One arginine stands out at this site on the MaoC-like domain-containing protein of a Deltaproteobacteria bacterium: three acidic side chains of the starting minibinder converge on it.

Target: MVRITKDTEIGQEFAGKPKKMIWERVWTFSGGVFTSQGWPKKNLHTDIEFAQNLGLPTVGVSATQYLGHMAELMIDLFGEAWLNHGRMSNVKFIKLVVDGDMLVSKAKVVGKEQEGSTVKYVLDIYVENQNHDKVLVGTATGIAG

Starting binder: GITLKEALAILKDLKEELKAAKTREEREEVLEKIKTAIVEYVKKPGMKYARLVAFSRLEDKVFDDL

Co-folded model of the target and the binder:
């Protein structure tokens, strides 16, 4: 059962499952959707010395990894059909995320428009770390009904 | 590519191998196998978000509760 329906109200807030970004998870995602053969094993997402030489405190989390967490929340809210009709726009990666951070995807309904038998929603979306700092902000759309 | 059922079966065994790995080298060897299995499932043609979500869901199966 999807969490957004035609009766969902402006101002409602939703959160996804918290994700602990342990080193093994960050390592395994390295290369995002490009995790096929050829991605260098030693990089800023896998090797602490490499990351520290670039000025990071430890290995950095690939931004596309938690963009995927937000897409997962959208599917939880609107169902699998979100992959066909949904959009994310104006997405900004505004704070460094490193191994060990706990991330939560969140959304707030900011727009609602009845369109025949369906309802179109506009959401403010953001990802927060364990300190409630936003690390990703943006806008999403989805259709209920 | 492989099916979701095949991927989940492979990842279940690899999760146990990962729990048993002691050195960074041993852990990286197991993580490479895990990445390969996930990639074999998600490499089919499709929207970027579909592949990202598929990857995220399989990550959860392996790395939650580690």
């Amino acid at each position: 059962m999807v969490r957004i329906t035609k009766d969902t109200e402006i101002g409602q807030e939703f959160a996804g499952k918290p994700k602990k970004m342990i080193w093994e998870r960050v390592w395994t995602f390295s290369g995002g959707v490009f995790t096929s053969q050829g991605w260098p094993k030693k990089n800023l997402h896998t090797d602490i010395e490499f990351a520290q030489n670039l000025g990071l405190p430890t290995v950095g989390v690939s931004a596309t990894q938690y963009l995927g967490h937000m897409a997962e929340l959208m599917i939880d809210l609107f169902g699998e059909a979100w992959l066909n009709h949904g959009r994310m726009s104006n997405v900004k990666f505004i704070k460094l995320v490193v191994d060990g951070d706990m991330l939560v995807s969140k959304a707030k309904v900011v727009g609602k428009e009845q369109e025949g038998s369906t309802v179109k929603y506009v959401l403010d979306i953001y990802v927060e770390n364990q300190n409630h700092d936003k690390v990703l902000v943006g806008t999403a759309t989805g259709i209920a009904g | 590519g492989i099916t979701l059922k095949e991927a989940l079966a492979i990842l279940k065994d690899l999760k146990e191998e990962l729990k048993a790995a002691k050195t960074r080298e041993e852990r990286e060897e197991v993580l490479e196998k895990i990445k390969t299995a996930i990639v074999e499932y998600v490499k089919k043609p499709g929207m970027k978000y579909a592949r990202l979500v598929a990857f995220s869901r399989l990550e959860d199966k392996v790395f939650d509760d580690l």

Structures and outcomes alike are computed, so every statement about binding is a prediction. That arginine is the target's Arg25, and the binder meets the site mainly with helices 2 and 3. Swaps are always in the binder, and the residues they touch belong to the target. Each variant is compared with the reference, the best design so far.

What do R24H, K35S and S56T do? On helix 2, Arg24 touches Trp23, and Lys35 touches Trp27 and Thr28. On helix 3, Ser56 hydrogen-bonds to Lys19 and Glu72.

Prediction: The set is neutral and is not kept. His24 still meets Trp23, Ser35 bonds to Thr28's backbone, and Thr56 trades hydrogen bonds for packing on Lys19 and His69. Gains and losses may cancel.

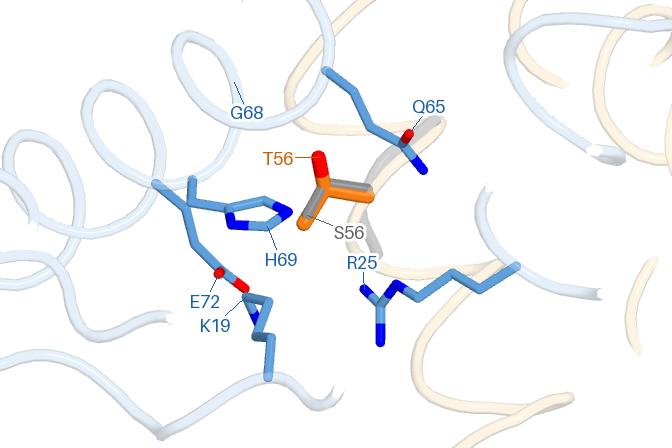
S56T near Lys19, His69 and Glu72, with the old side chain gray, the new one orange and target residues blue. Here and below, any dashes link polar atoms that lie close in one sampled model; only those that persist from model to model count as bonds in the text.

What if R24H and S56T come with V39T instead? Val39, on helix 2, has no lasting target contact.

Prediction: This variant ranks higher and becomes the reference. Thr39 reaches Val33, while the shared swaps behave as before. The comparison points toward V39T, although K35S is also absent.

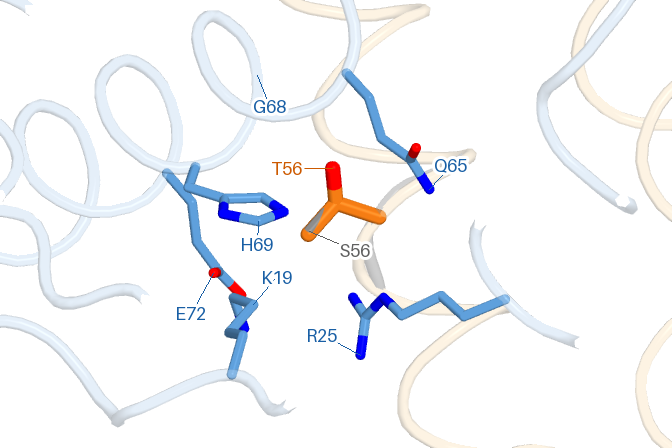
S56T amid target Lys19, Arg25, His69 and Glu72.

How does helix 3 take V53D, R57E and E59Y? Val53 lies against Ala71, Glu72 and Ile75. Arg57 forms salt bridges with Glu72, Asp76 and Glu80, while Glu59 pairs with Arg25 and hydrogen-bonds to Gln65.

Prediction: Binding is much weaker in the model. Tyr59 gains backbone bonds to Thr28 and Phe29, but both residues' salt bridges vanish. Asp53 and Glu57 bring negative charge to an acidic patch, probably causing repulsion.

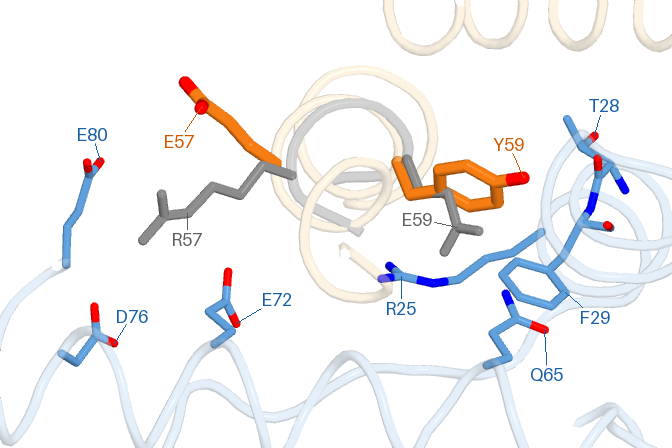
E59Y and R57E with target Arg25, Gln65, Glu72 and Asp76.

What about E28G with F63Y? Glu28, on helix 2, rests on Trp23 and Trp27. Phe63, on helix 3, covers Ile22, Glu24, Arg25 and Thr28.

Prediction: The pair is harmless, and the reference stands. Tyr63 keeps the ring's contacts and hydrogen-bonds to Thr28, perhaps offsetting the packing that Gly28 gives up.

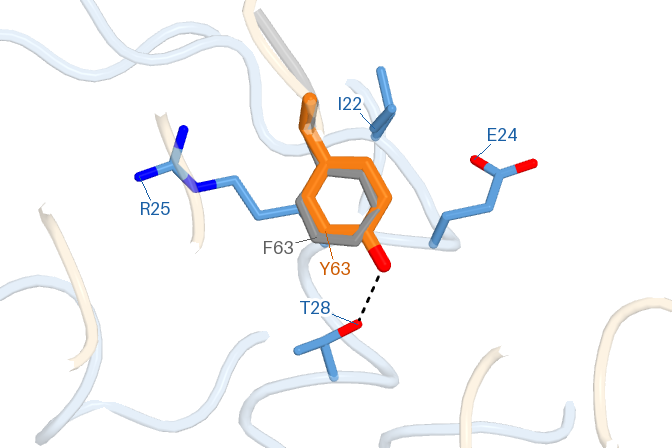
F63Y beside target Ile22, Glu24, Arg25 and Thr28.

Where do R27P, E32D and E59D lead? On helix 2, Arg27 pairs with Glu24 and Glu32 touches Trp27; Glu59 links Arg25 and Gln65.

Prediction: The calculation strongly disfavors them. Pro27 loses the salt bridge and may distort its helix. Asp32 keeps Trp27, and Asp59 keeps Arg25 but seems too short for Gln65.

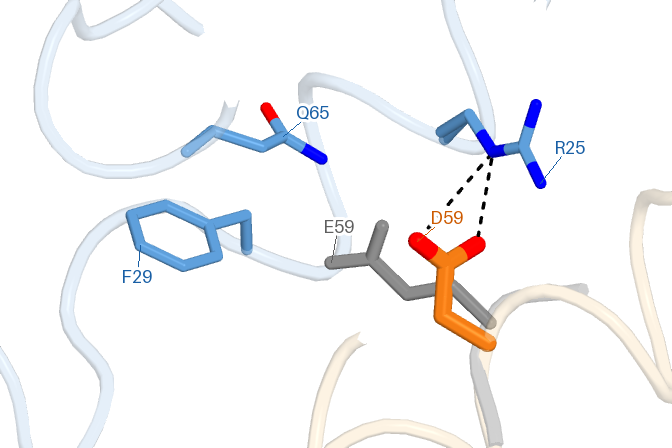
E59D with target Arg25, Phe29 and Gln65.

What happens with K48W and A50G, early in helix 3? Lys48 only grazes Phe34, and Ala50 rests on Leu83.

Prediction: The pair is beneficial and joins the reference. Trp48 lies against Phe34 and Thr64, while Gly50 nearly leaves Leu83. A broad ring covering nonpolar surface is a plausible explanation, though neither swap is tested alone.

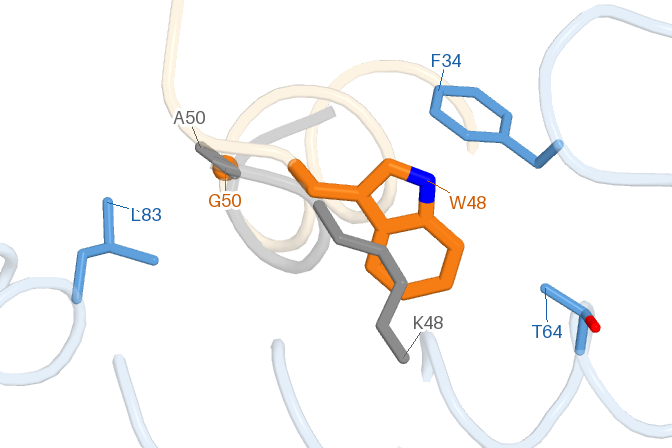
K48W and A50G with target Phe34, Thr64 and Leu83.

How do K35S, M47H and R51Q fare? Lys35 touches Trp27, Thr28 and the backbone of Ser30. Met47, in the loop before helix 3, meets Leu83 and Asn84, and Arg51, on that helix, meets Phe34.

Prediction: Modelled binding is stronger, and all three are carried forward. Ser35 bonds to Thr28's backbone, His47 keeps Leu83, and Gln51 keeps Phe34. The binder's Thr39 now packs against Val33 and Phe34, so shorter side chains may let this loop fit more closely.

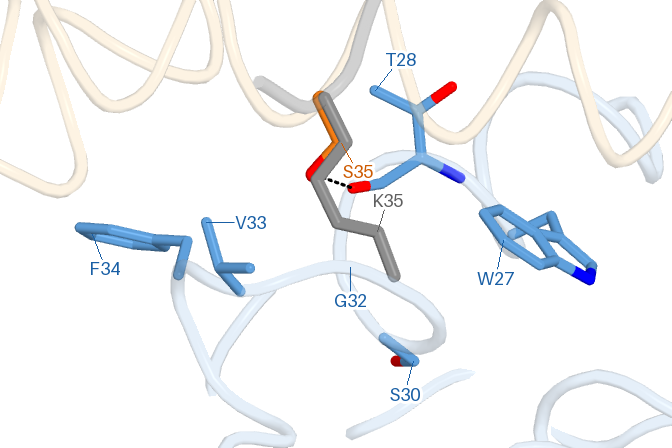
K35S near target Trp27, Thr28 and Ser30.

What follows from S35N and L52F? Ser35 holds Thr28's backbone, and Leu52, on helix 3, nestles among Phe29, Phe34, Thr64 and Gly68.

Prediction: This variant ranks lower. Asn35 adds backbone bonds to Val33 and Phe34, but Phe52 loses Gly68, and the binder's Trp48 loses Phe34 and Thr64. The new ring may crowd its neighbor.

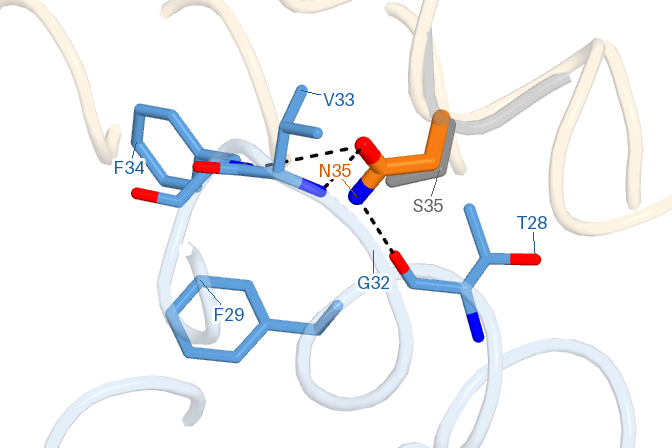
S35N with target Thr28, Gly32, Val33 and Phe34.

What of T36S, V42Y and R57W? On helix 2, Thr36 brushes Val33 and Val42 touches Phe34. Arg57 pairs with Glu72 and Asp76.

Prediction: Together they are very harmful. Ser36 changes little, but Tyr42 finds no stable partner. Trp57 hydrogen-bonds to Glu72, probably a poor substitute for a positive charge.

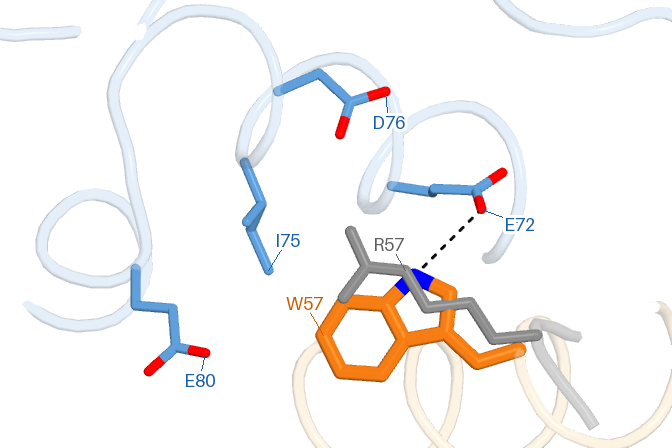
R57W facing target Glu72, Asp76 and Glu80.

And V42P, K43E and R57I? Val42 and Arg57 have those same partners, while Lys43, in the following loop, has no regular contact.

Prediction: The variant falls far below the reference. Pro42 and Glu43 make no lasting contact, and Ile57 hardly reaches Glu72. Losing Phe34 packing and the salt bridges again may explain it.

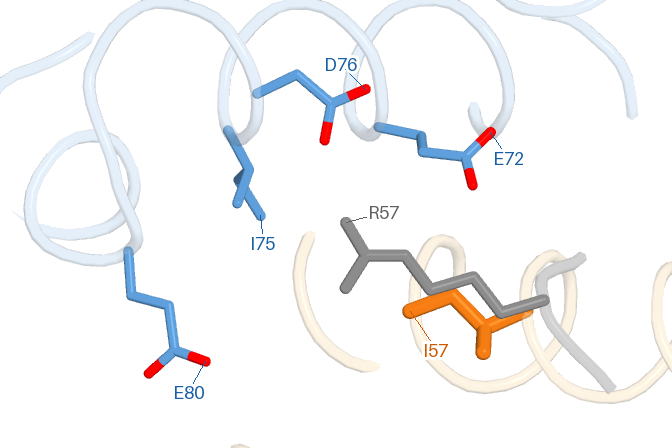
R57I facing target Glu72, Ile75 and Asp76.

What comes of E28R, L52Y and L66Q? Glu28 touches Trp23 and Trp27, Leu52 sits between Phe29, Phe34, Thr64 and Gly68, and the terminal Leu66 skims Ile22.

Prediction: Expected binding is weaker. Gln66 gains Ile22, but Arg28 loses Trp23 and Tyr52 loses Thr64 and Gly68. The binder's Trp48 again loses its partners, suggesting little room for a ring at 52.

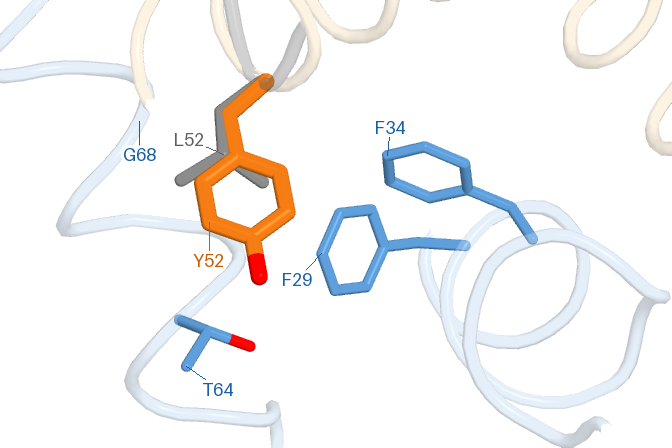
L52Y among target Phe29, Phe34, Thr64 and Gly68.

How do L18F, R27Y and E59R compare? Leu18, on helix 1, just reaches Glu24. Arg27 pairs with Glu24, and Glu59 with Arg25.

Prediction: They are strongly deleterious. Phe18 and Tyr27 both touch Glu24, but neither can form a salt bridge. Arg59 bonds to Gln65 and His69, yet its charge probably repels nearby Lys19 and Arg25.

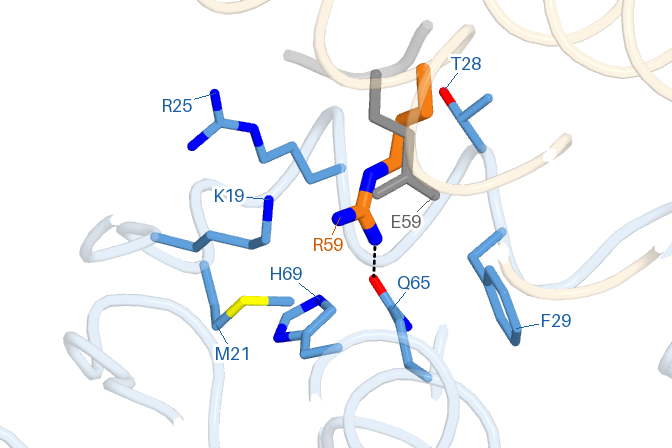
E59R near target Lys19, Arg25, Gln65 and His69.

What do G50Y and V53L bring? Gly50 scarcely meets Leu83, and Val53 contacts Ala71, Glu72 and Ile75.

Prediction: The calculation disfavors them by a wide margin. Tyr50 reaches Leu83, but Leu53 keeps only Glu72, and the binder's His47, Trp48 and Tyr49 each lose a contact. Added bulk may prop helix 3 away from the target.

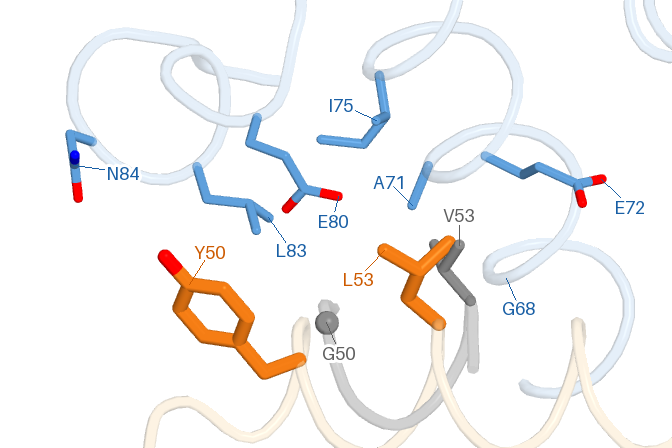
V53L and G50Y with target Ala71, Glu72, Ile75 and Leu83.

What about L31K, Y49F and L52Y? Leu31, on helix 2, touches Trp23, Glu24 and Trp27. Tyr49, on helix 3, reaches Leu67, Ala71, Trp82 and Met88, and Leu52 occupies its pocket by Phe29.

Prediction: This variant ranks much lower. Lys31 loses Trp23, Phe49 loses Met88, and Tyr52 loses Thr64 and Gly68. Thinner packing at three largely nonpolar spots is the likely cause.

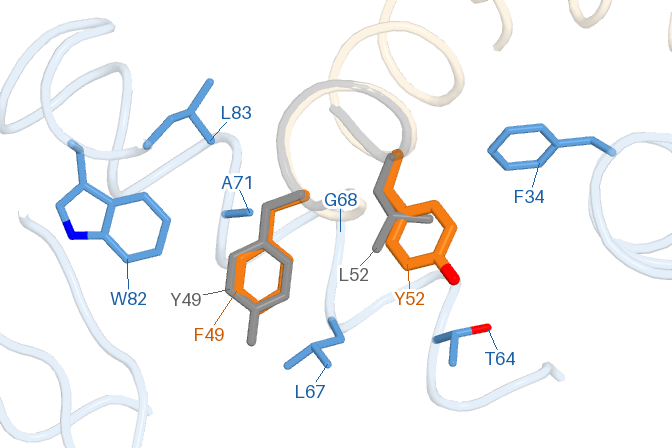
Y49F and L52Y with target Phe34, Thr64, Leu67 and Trp82.

Where do I34V and V53S land? Ile34, on helix 2, grazes Thr28, and Val53 lies on Ala71, Glu72 and Ile75.

Prediction: They are neutral and are not adopted. Val34 remains marginal, and Ser53 keeps Ala71 and Glu72. Position 53 apparently tolerates a small, uncharged side chain even without the Ile75 contact.

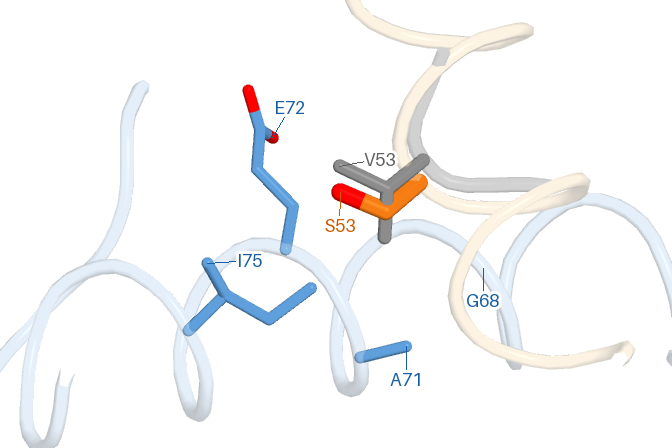
V53S beside target Ala71, Glu72 and Ile75.

How do E32S, T56V and F63A play out? Glu32 touches Trp27 and pairs with Lys41. Thr56 now hydrogen-bonds to Arg25 and touches His69 and Glu72, while Phe63 spans Ile22, Glu24, Arg25 and Thr28.

Prediction: Computed binding is far weaker. Ser32 trades its partners for Trp39, Val56 packs on Phe29, Gly68 and His69 without bonding to Arg25, and Ala63 retains only Arg25. The lost charge, hydroxyl and ring could all contribute.

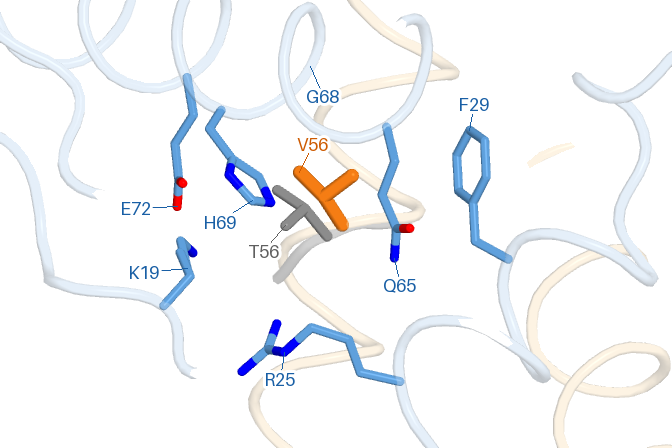
T56V amid target Arg25, Phe29, Gly68 and His69.

What happens under I34T, H47F and F63I? Ile34 brushes Thr28, His47 rests on Leu83, and Phe63 covers its patch around Arg25.

Prediction: The combination is highly deleterious. Thr34 stays peripheral, Phe47 leaves Leu83, and Ile63 misses Thr28. A flat ring may suit position 63, though these modest contact changes do not fully explain the drop.

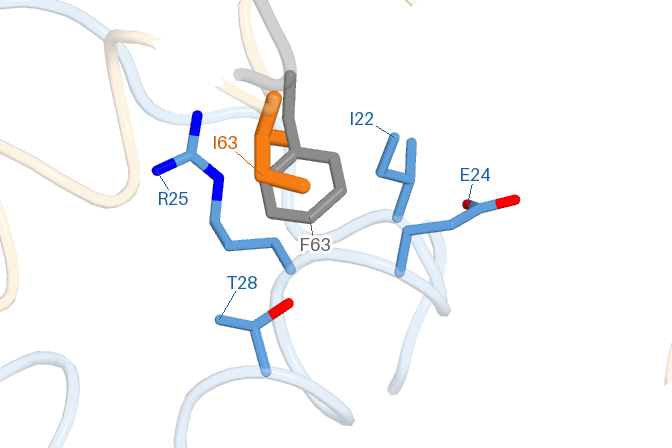
F63I with target Ile22, Glu24, Arg25 and Thr28.

What do R57H, E59Q and D60V do to helix 3? Arg57 pairs with Glu72 and Asp76, Glu59 with Arg25, and Asp60 with Lys17, Lys19 and Arg25.

Prediction: The set is strongly disfavored. His57 and Gln59 still make hydrogen bonds, and Val60 hardly touches the target. The salt bridges at all three positions are gone, which probably outweighs relieving Asp60's repulsion from Glu72.

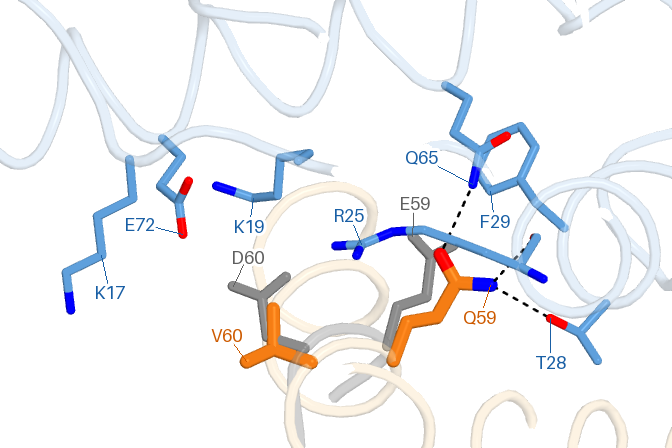
E59Q and D60V near target Lys17, Lys19, Arg25 and Gln65.

The best design carries R24H, K35S, V39T, M47H, K48W, A50G, R51Q and S56T. It ranks far higher than the start, with a confidently predicted interface.

Final binder: GITLKEALAILKDLKEELKAAKTHEEREEVLEKISTAITEYVKKPGHWYGQLVAFTRLEDKVFDDL

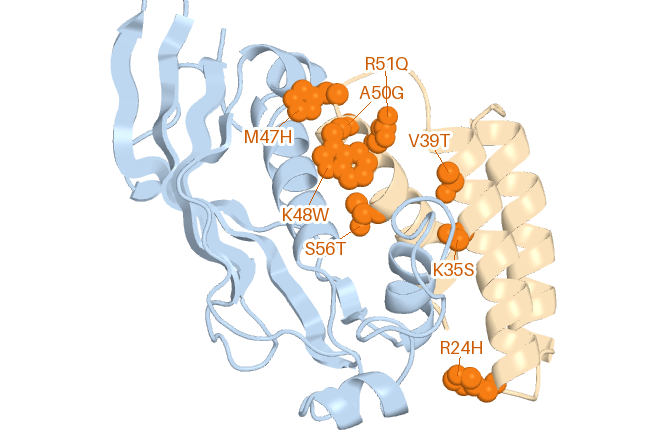
The whole final complex, with the target pale blue, the binder pale orange and side chains that differ from the start as orange spheres.

So what does this target want? With swaps tested only in groups, the lessons are inferences. The predictions favor matched charges on helix 3: the binder's Glu59, Asp60 and Asp64 facing the target's basic patch of Lys17, Lys19 and Arg25, and Arg57 facing Glu72 and Asp76. Every variant that replaces Arg57 or Glu59 ranks far lower.

They also favor close nonpolar packing, with binder Trp48, Thr39 and Val42 around the target's Phe34, Tyr49 toward Trp82, and Leu52 beside Phe29. Helix 2 contributes Leu31 against the target's Trp23 and Trp27, and Arg27 against Glu24. Small hydroxyl side chains suit binder positions 35 and 56, and an aromatic ring suits 63. The calculation argues against rings at 52, bulk at 50 and 53, acid at 53, prolines in helix 2, and trading salt bridges for hydrogen bonds.